Mutating a minibinder against a DinB family protein

The target was a DinB family protein from Alphaproteobacteria.

Target sequence: MPNPAYCQAMARYNLWQNDNLITAANTLSEAERHKDRGAFFGSIQRTFSHLAWGDTIWFSRFADIQPPDLAIADSAQYLPEWEAYCLRRKDLDRQILAWAKEVPEAWFNGDLSWYSGAIERDVTKPKFLLVMQFFNHQTHHRGQIHAMLTAAGARPGDTDIPFMPESYAVL

Starting binder: MTLEEFRQAREPILDEVLAEAAARGHDLSPKRNPALDFLGFEVEWEFMDAYREEGGLSEEEVLARLRRFVRKLIKARQ

Backbone model:
């Protein structure tokens, strides 16, 4: 079952992995980041944008932050500029880690309710399941981005959790 | 409605919406497979849960909401 220690480990892993992907994407030109590569959202940039959108809307349900103004169908337009994405990603990762360090164990008991724009009704699910989905969704889309970066000639860093540098593991 | 039946029903819905886009001059047929993948990963669980839960939506209501969502999704890619 997810608990504060799980969330802290996964928040540190996310920060490390997002830094790796940004570093790799910085070796590409703006044109290469925006090139349609066949993904549903098309490009590396747009897939990054969707991921940050997803993190923002889910984190807004766990914590007291502003949800994004865009619906899921428009999520790829959330952060269309590379520098703005990088700044938002870093800020978001630090906010998630701070939340993971402060969230009480008791918070994981019970359900979370929210309005889903996709199904157009209120939805209620166990908090632990939603926390697991939150981190899994990040890993899923990072995998798509990693594949596009590699195909473009960039070299993302290591992915396996045991390789996480101590500088991230102590954050 | 089983998950398999839902997955079979979403295909003609997506094809109808792609044909509507094509009629407007937007050929998004190369996005068909990626769209099915996105629907499965991002949203399918919400539609199935809405059907399966006590006091939930009927099959017809779920599919109508799926059609509306797919239209929004494809329009955003035009």

All structures and binding effects described here were computed, and none was measured.

Round 1. P12A, K31R and R77N together were predicted to be damaging, so the starting binder remained the template. Binder loop residue K31 had formed a salt bridge with target D36 and a hydrogen bond to the A39 backbone, whereas R31 found no steady partner. In helix 3, N77 only grazed the target, losing R77's hold on F40. Position 12 was outside the interface, and no single mutation could be blamed.

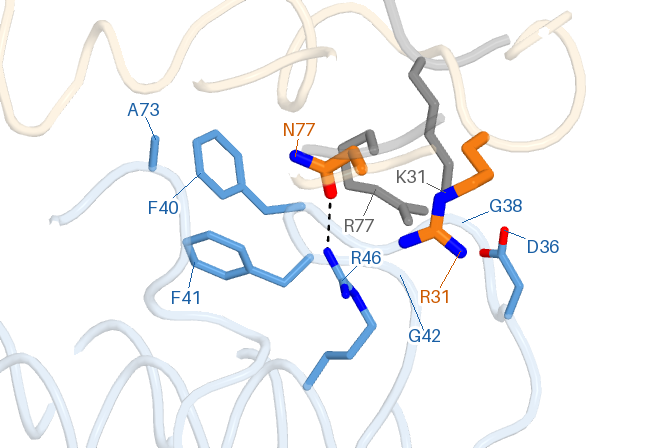
R77N and K31R near target D36, F40 and R46, with old side chains gray, new ones orange and target residues blue. In every panel, a dashed line is a polar contact in that particular model; only those that persist from model to model count as bonds in the text.

Round 2. E42K, V43L and L57D scored far below the template, and no reliable complex emerged. In binder helix 2, E42 had hydrogen-bonded to target H50, H137 and H141, while V43 rested against A118. Loop residue L57 had touched target I119 and R121. Reversing the charge facing those histidines was a plausible cause, though not an isolated one.

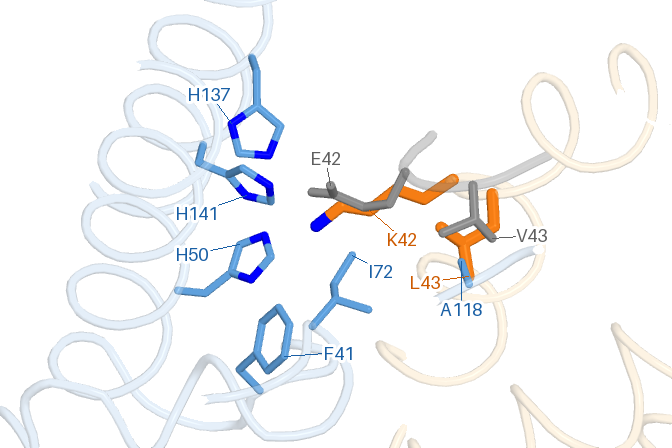
E42K and V43L laid onto the template's pose, near target H50, A118, H137 and H141.

Round 3. K31R with P34S was predicted to strengthen binding and became the template. This time R31 kept the salt bridge to target D36 and lay against G38. At the start of helix 2, S34 preserved proline's contact with target F40 and added a hydrogen bond to its backbone. The contrast with round 1 suggested that arginine's effect depended on the accompanying mutations.

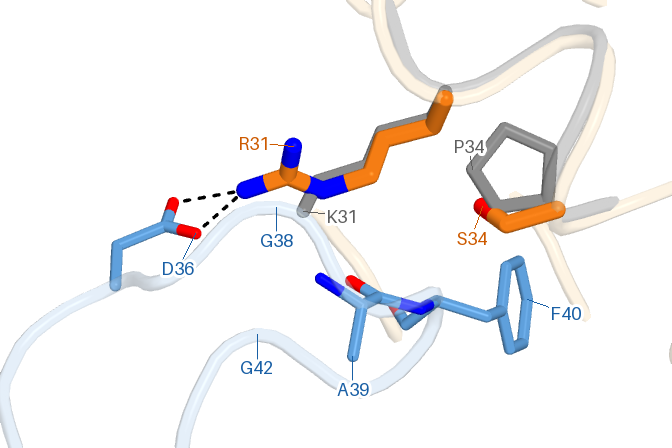
K31R and P34S beside target D36, G38, A39 and F40.

Round 4. S34A, D37H and R77N scored above the template, and all were carried forward. A34 still touched target F40 without serine's hydrogen bond, and R31 now bonded to that backbone. Binder R77 had bridged to target D36 but sat near the like-charged R46. Neutral N77 instead hydrogen-bonded to R46 and the A73 backbone and leaned on target F41, so relief of repulsion may have helped. H37 had no steady contact.

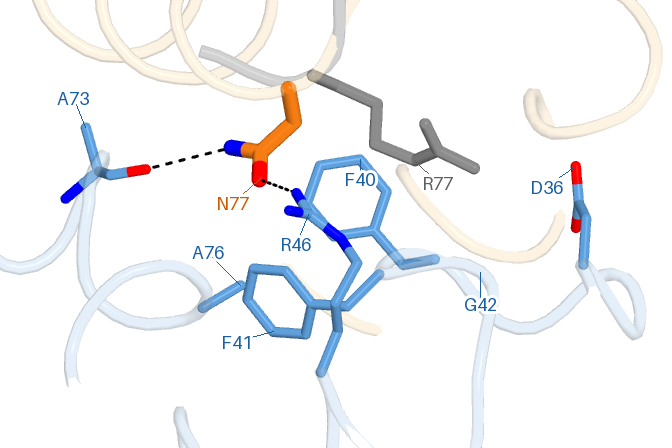
R77N among target D36, F40, F41, R46 and A73.

Round 5. L57K, F69I and N77M were predicted to be severely damaging and were dropped. The variant could not be placed with confidence. It had replaced the leucine against target I119 and R121, the helix 3 ring against I72 and A118, and the amide bonded to R46 and A73. Any of these losses could have mattered.

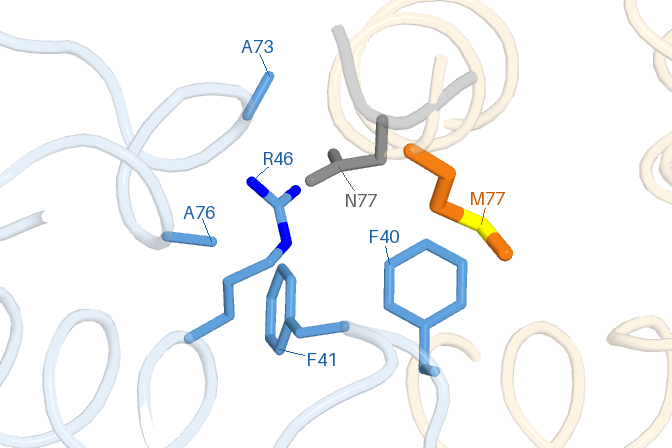
N77M laid onto the template's pose, near target F40, F41, R46 and A73.

Round 6. R31N with N77M fell far below the template. Neither new residue held a steady contact. N31 lacked the charge and reach that had linked arginine to target D36 and F40, and M77 could not reproduce asparagine's hydrogen bonds. Losing both polar anchors probably loosened this end of the interface.

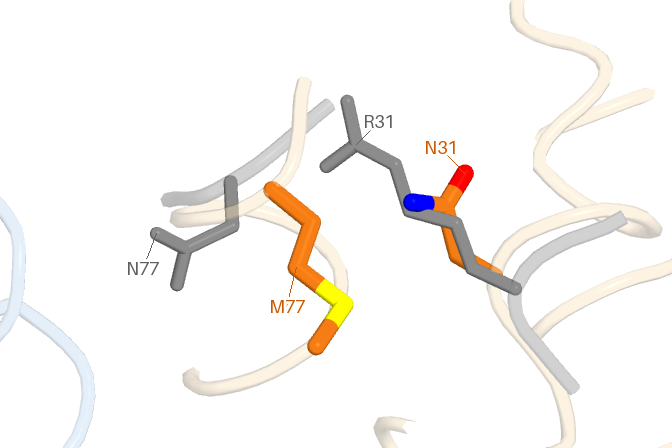
R31N and N77M, with the old binder laid onto the new pose and no target residue close enough to draw.

Round 7. A34L, I74V and N77I were predicted to weaken binding greatly and were not kept. L34 touched target A39 as well as F40, and I77 sat against target F40 and F41. However, the hydrogen bonds from position 77 disappeared, as did R31's bond to F40, and the shorter V74 lost contact with F40. Hydrophobic contact apparently could not replace the polar network.

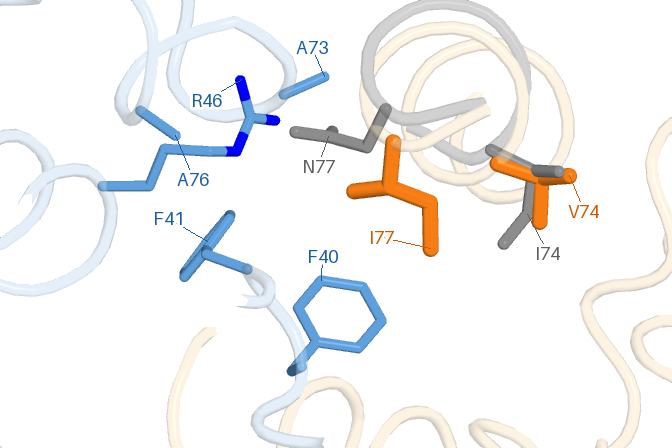
N77I and I74V near target F40, F41, R46 and A73.

Round 8. F41M, E42K and L73R scored far below the template, with no dependable binding pose. Binder F41 had lain against target H137 and H140, and binder L73 against target F40 and A73. E42K again removed the carboxylate facing the histidines. Its recurrence made it a suspect, but losing the ring or adding charge at a nonpolar contact could also have hurt.

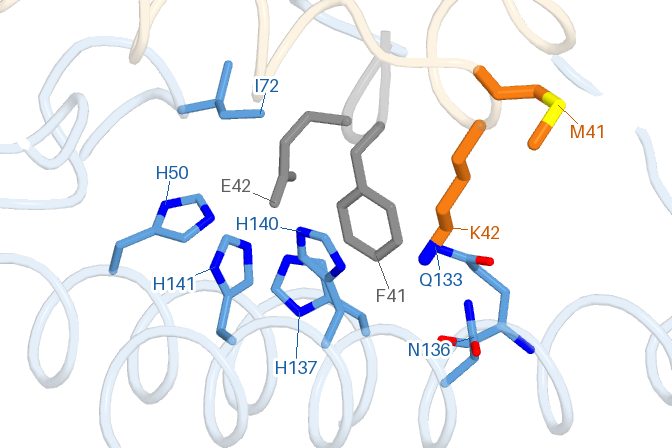
E42K and F41M laid onto the template's pose, near target H50, H137, H140 and H141.

Round 9. F38Y with R68E was predicted to be damaging, leaving the template unchanged. In helix 2, Y38 kept phenylalanine's contacts with target F40, F41 and H50. In helix 3, E68 lost arginine's salt bridge to target E120. The charge reversal seemed the likelier cause, although tyrosine was never tested alone.

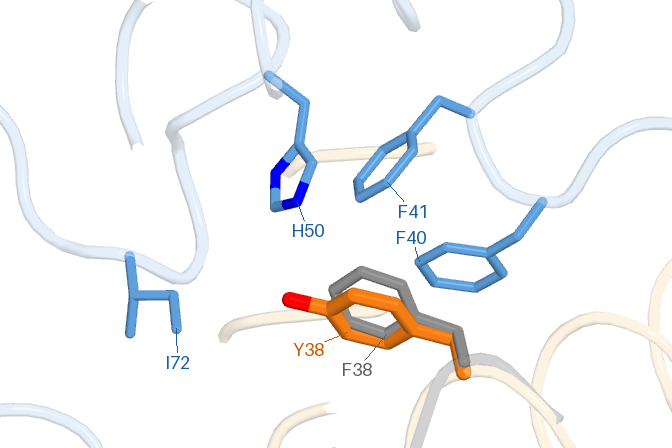
F38Y against target F40, F41 and H50.

Round 10. For R31D with F38H, the predicted damage was large, and no trustworthy pose was found. Aspartate put a negative charge where arginine had paired with target D36. Histidine offered a smaller, more polar ring to target F40, F41 and H50. Both mutations plausibly contributed.

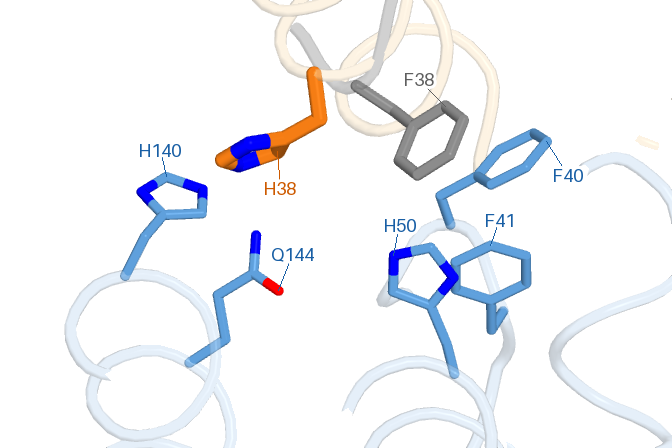
F38H laid onto the template's pose, near target F40, F41 and H50.

Round 11. V43M and L73M scored below the template. M73 kept leucine's contacts with target F40 and A73 and also reached target F41 and I72. M43, however, only brushed I72 and A118, where valine had sat against A118. Binder E46 and F47 lost contact with I119 and A118 respectively, suggesting that the longer side chains disturbed the fit along that target loop.

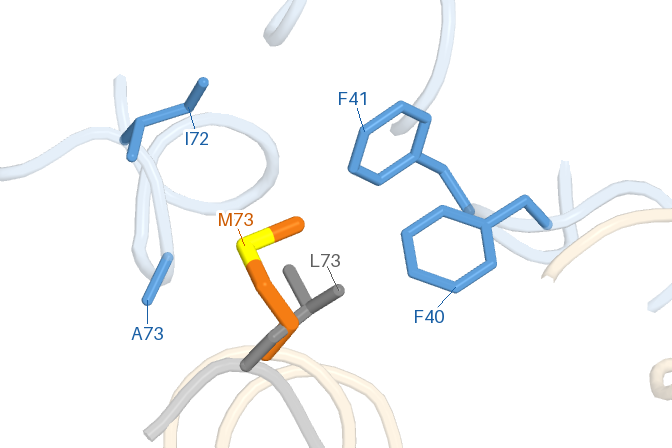
L73M among target F40, F41, I72 and A73.

Round 12. E46R with F47S was predicted to weaken binding sharply and was discarded. In helix 2, E46 had hydrogen-bonded to target S116. The arginine touched A118 and I119 but lost that bond and approached the like-charged target R61. S47 scarcely reached I119, whereas phenylalanine had covered it and A118. The salt bridge from binder E53 to target R121 also disappeared.

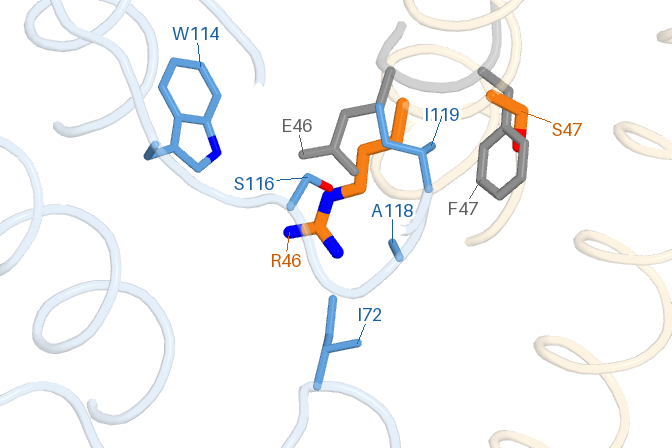
E46R and F47S near target W114, S116, A118 and I119.

Round 13. E46F, D49Q and L57I landed far below the template. F46 met target W58, W114 and I119 but could not hydrogen-bond to S116. Q49 reduced the salt bridge with target K125 to a neutral hydrogen bond, and I57 lost leucine's contacts with I119 and R121. The new aromatic contacts apparently did not compensate.

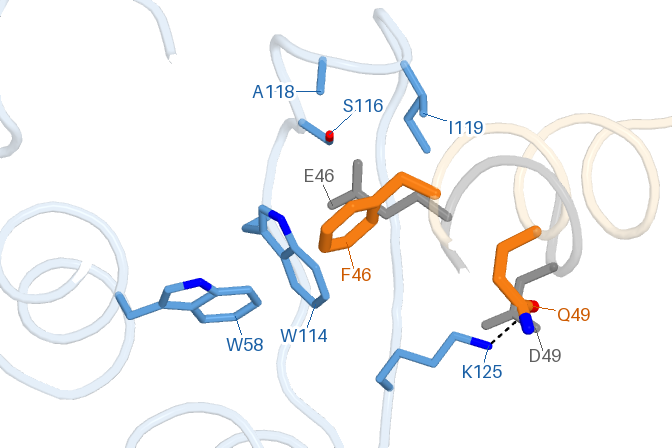
E46F and D49Q near target W58, W114, S116, I119 and K125.

Round 14. R24K with N33D was predicted to be advantageous and became the template. Neither position, in helix 1 and helix 2 respectively, held a steady target contact before or after. Elsewhere, binder H37 gained a hydrogen bond to target H140, and E42 touched I72. Aspartate may have stabilized the start of helix 2, but direct contacts did not explain the gain.

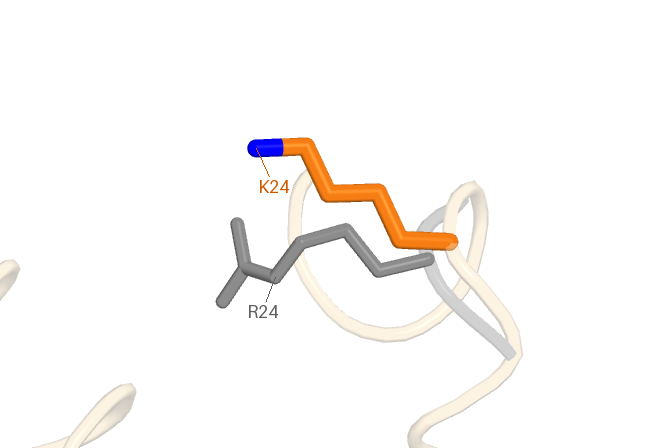
R24K, with no target residue close enough to draw.

Round 15. R31S with E46W scored far below the template and yielded no convincing complex. Serine could not reproduce arginine's salt bridge to target D36, and tryptophan put a bulky ring where glutamate had bonded to S116. Their separate effects remained unknown.

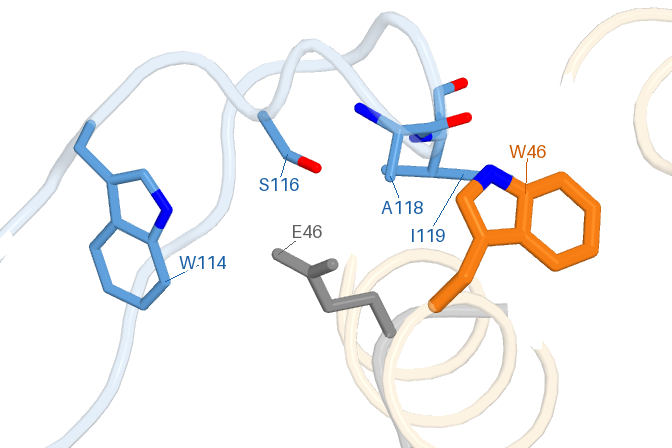
E46W laid onto the template's pose, near target W114, S116, A118 and I119.

Round 16. F38N and F69H were predicted to be strongly damaging and were rejected. N38 made only glancing contact with target F41 and I72, giving up phenylalanine's fit against F40, F41 and H50. H69 retained target A118 but lost I72. Binder R31, H37 and R65 also lost hydrogen bonds, suggesting that the two phenylalanines had helped seat the wider interface.

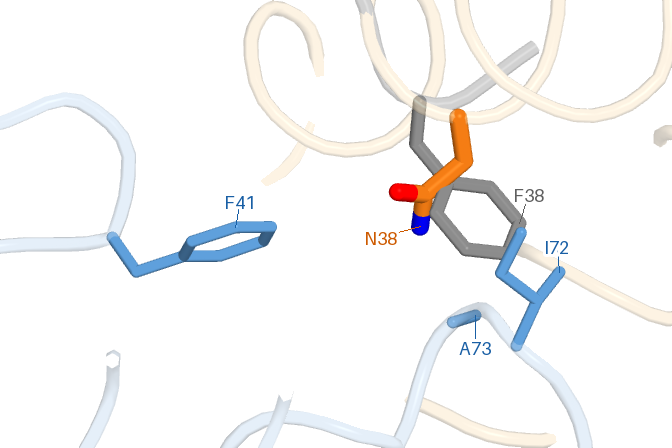
F38N near target F41, I72 and A73, with the old binder laid onto the new pose.

The best design came from round 14 and carried R24K, K31R, N33D, P34A, D37H and R77N. It scored far above the starting binder, with a confidently predicted interface.

Final binder: MTLEEFRQAREPILDEVLAEAAAKGHDLSPRRDAALHFLGFEVEWEFMDAYREEGGLSEEEVLARLRRFVRKLIKANQ

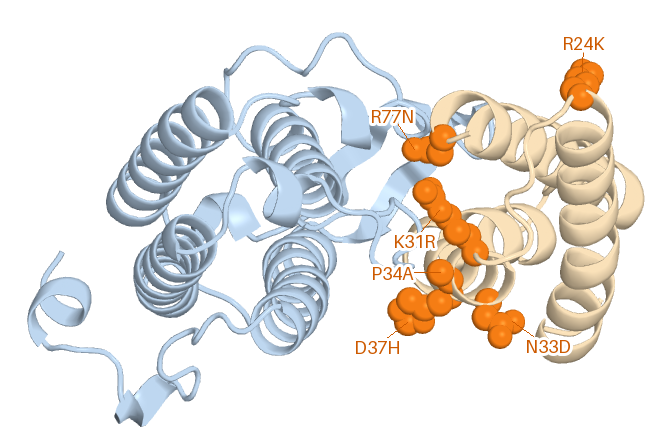
The final complex, with the target pale blue, the binder pale orange and side chains that differ from the start shown as orange spheres.

Since mutations always came in groups, preferences at single positions remained inferences. Around target D36, F40 and R46, the predictions favored a binder with arginine at 31, a small residue at 34, phenylalanine at 38, leucine at 73 and asparagine at 77. Facing the target's histidines, they favored keeping binder F41 and E42, with H37 reaching H140.

Along the target stretch from W114 to K125, the favored binder offered nonpolar V43, F47, L57 and F69 to the A118 and I119 patch, with W45 against W114. Its polar partners were E46 for target S116, D49 for K125, E53 for R121, and R68 and K72 for E120.

The predictions argued against reversing charges at binder positions 31, 42, 46 and 68, making 38, 47 or 69 smaller and more polar, and trading the hydrogen bonds at 46 or 77 for hydrophobic bulk.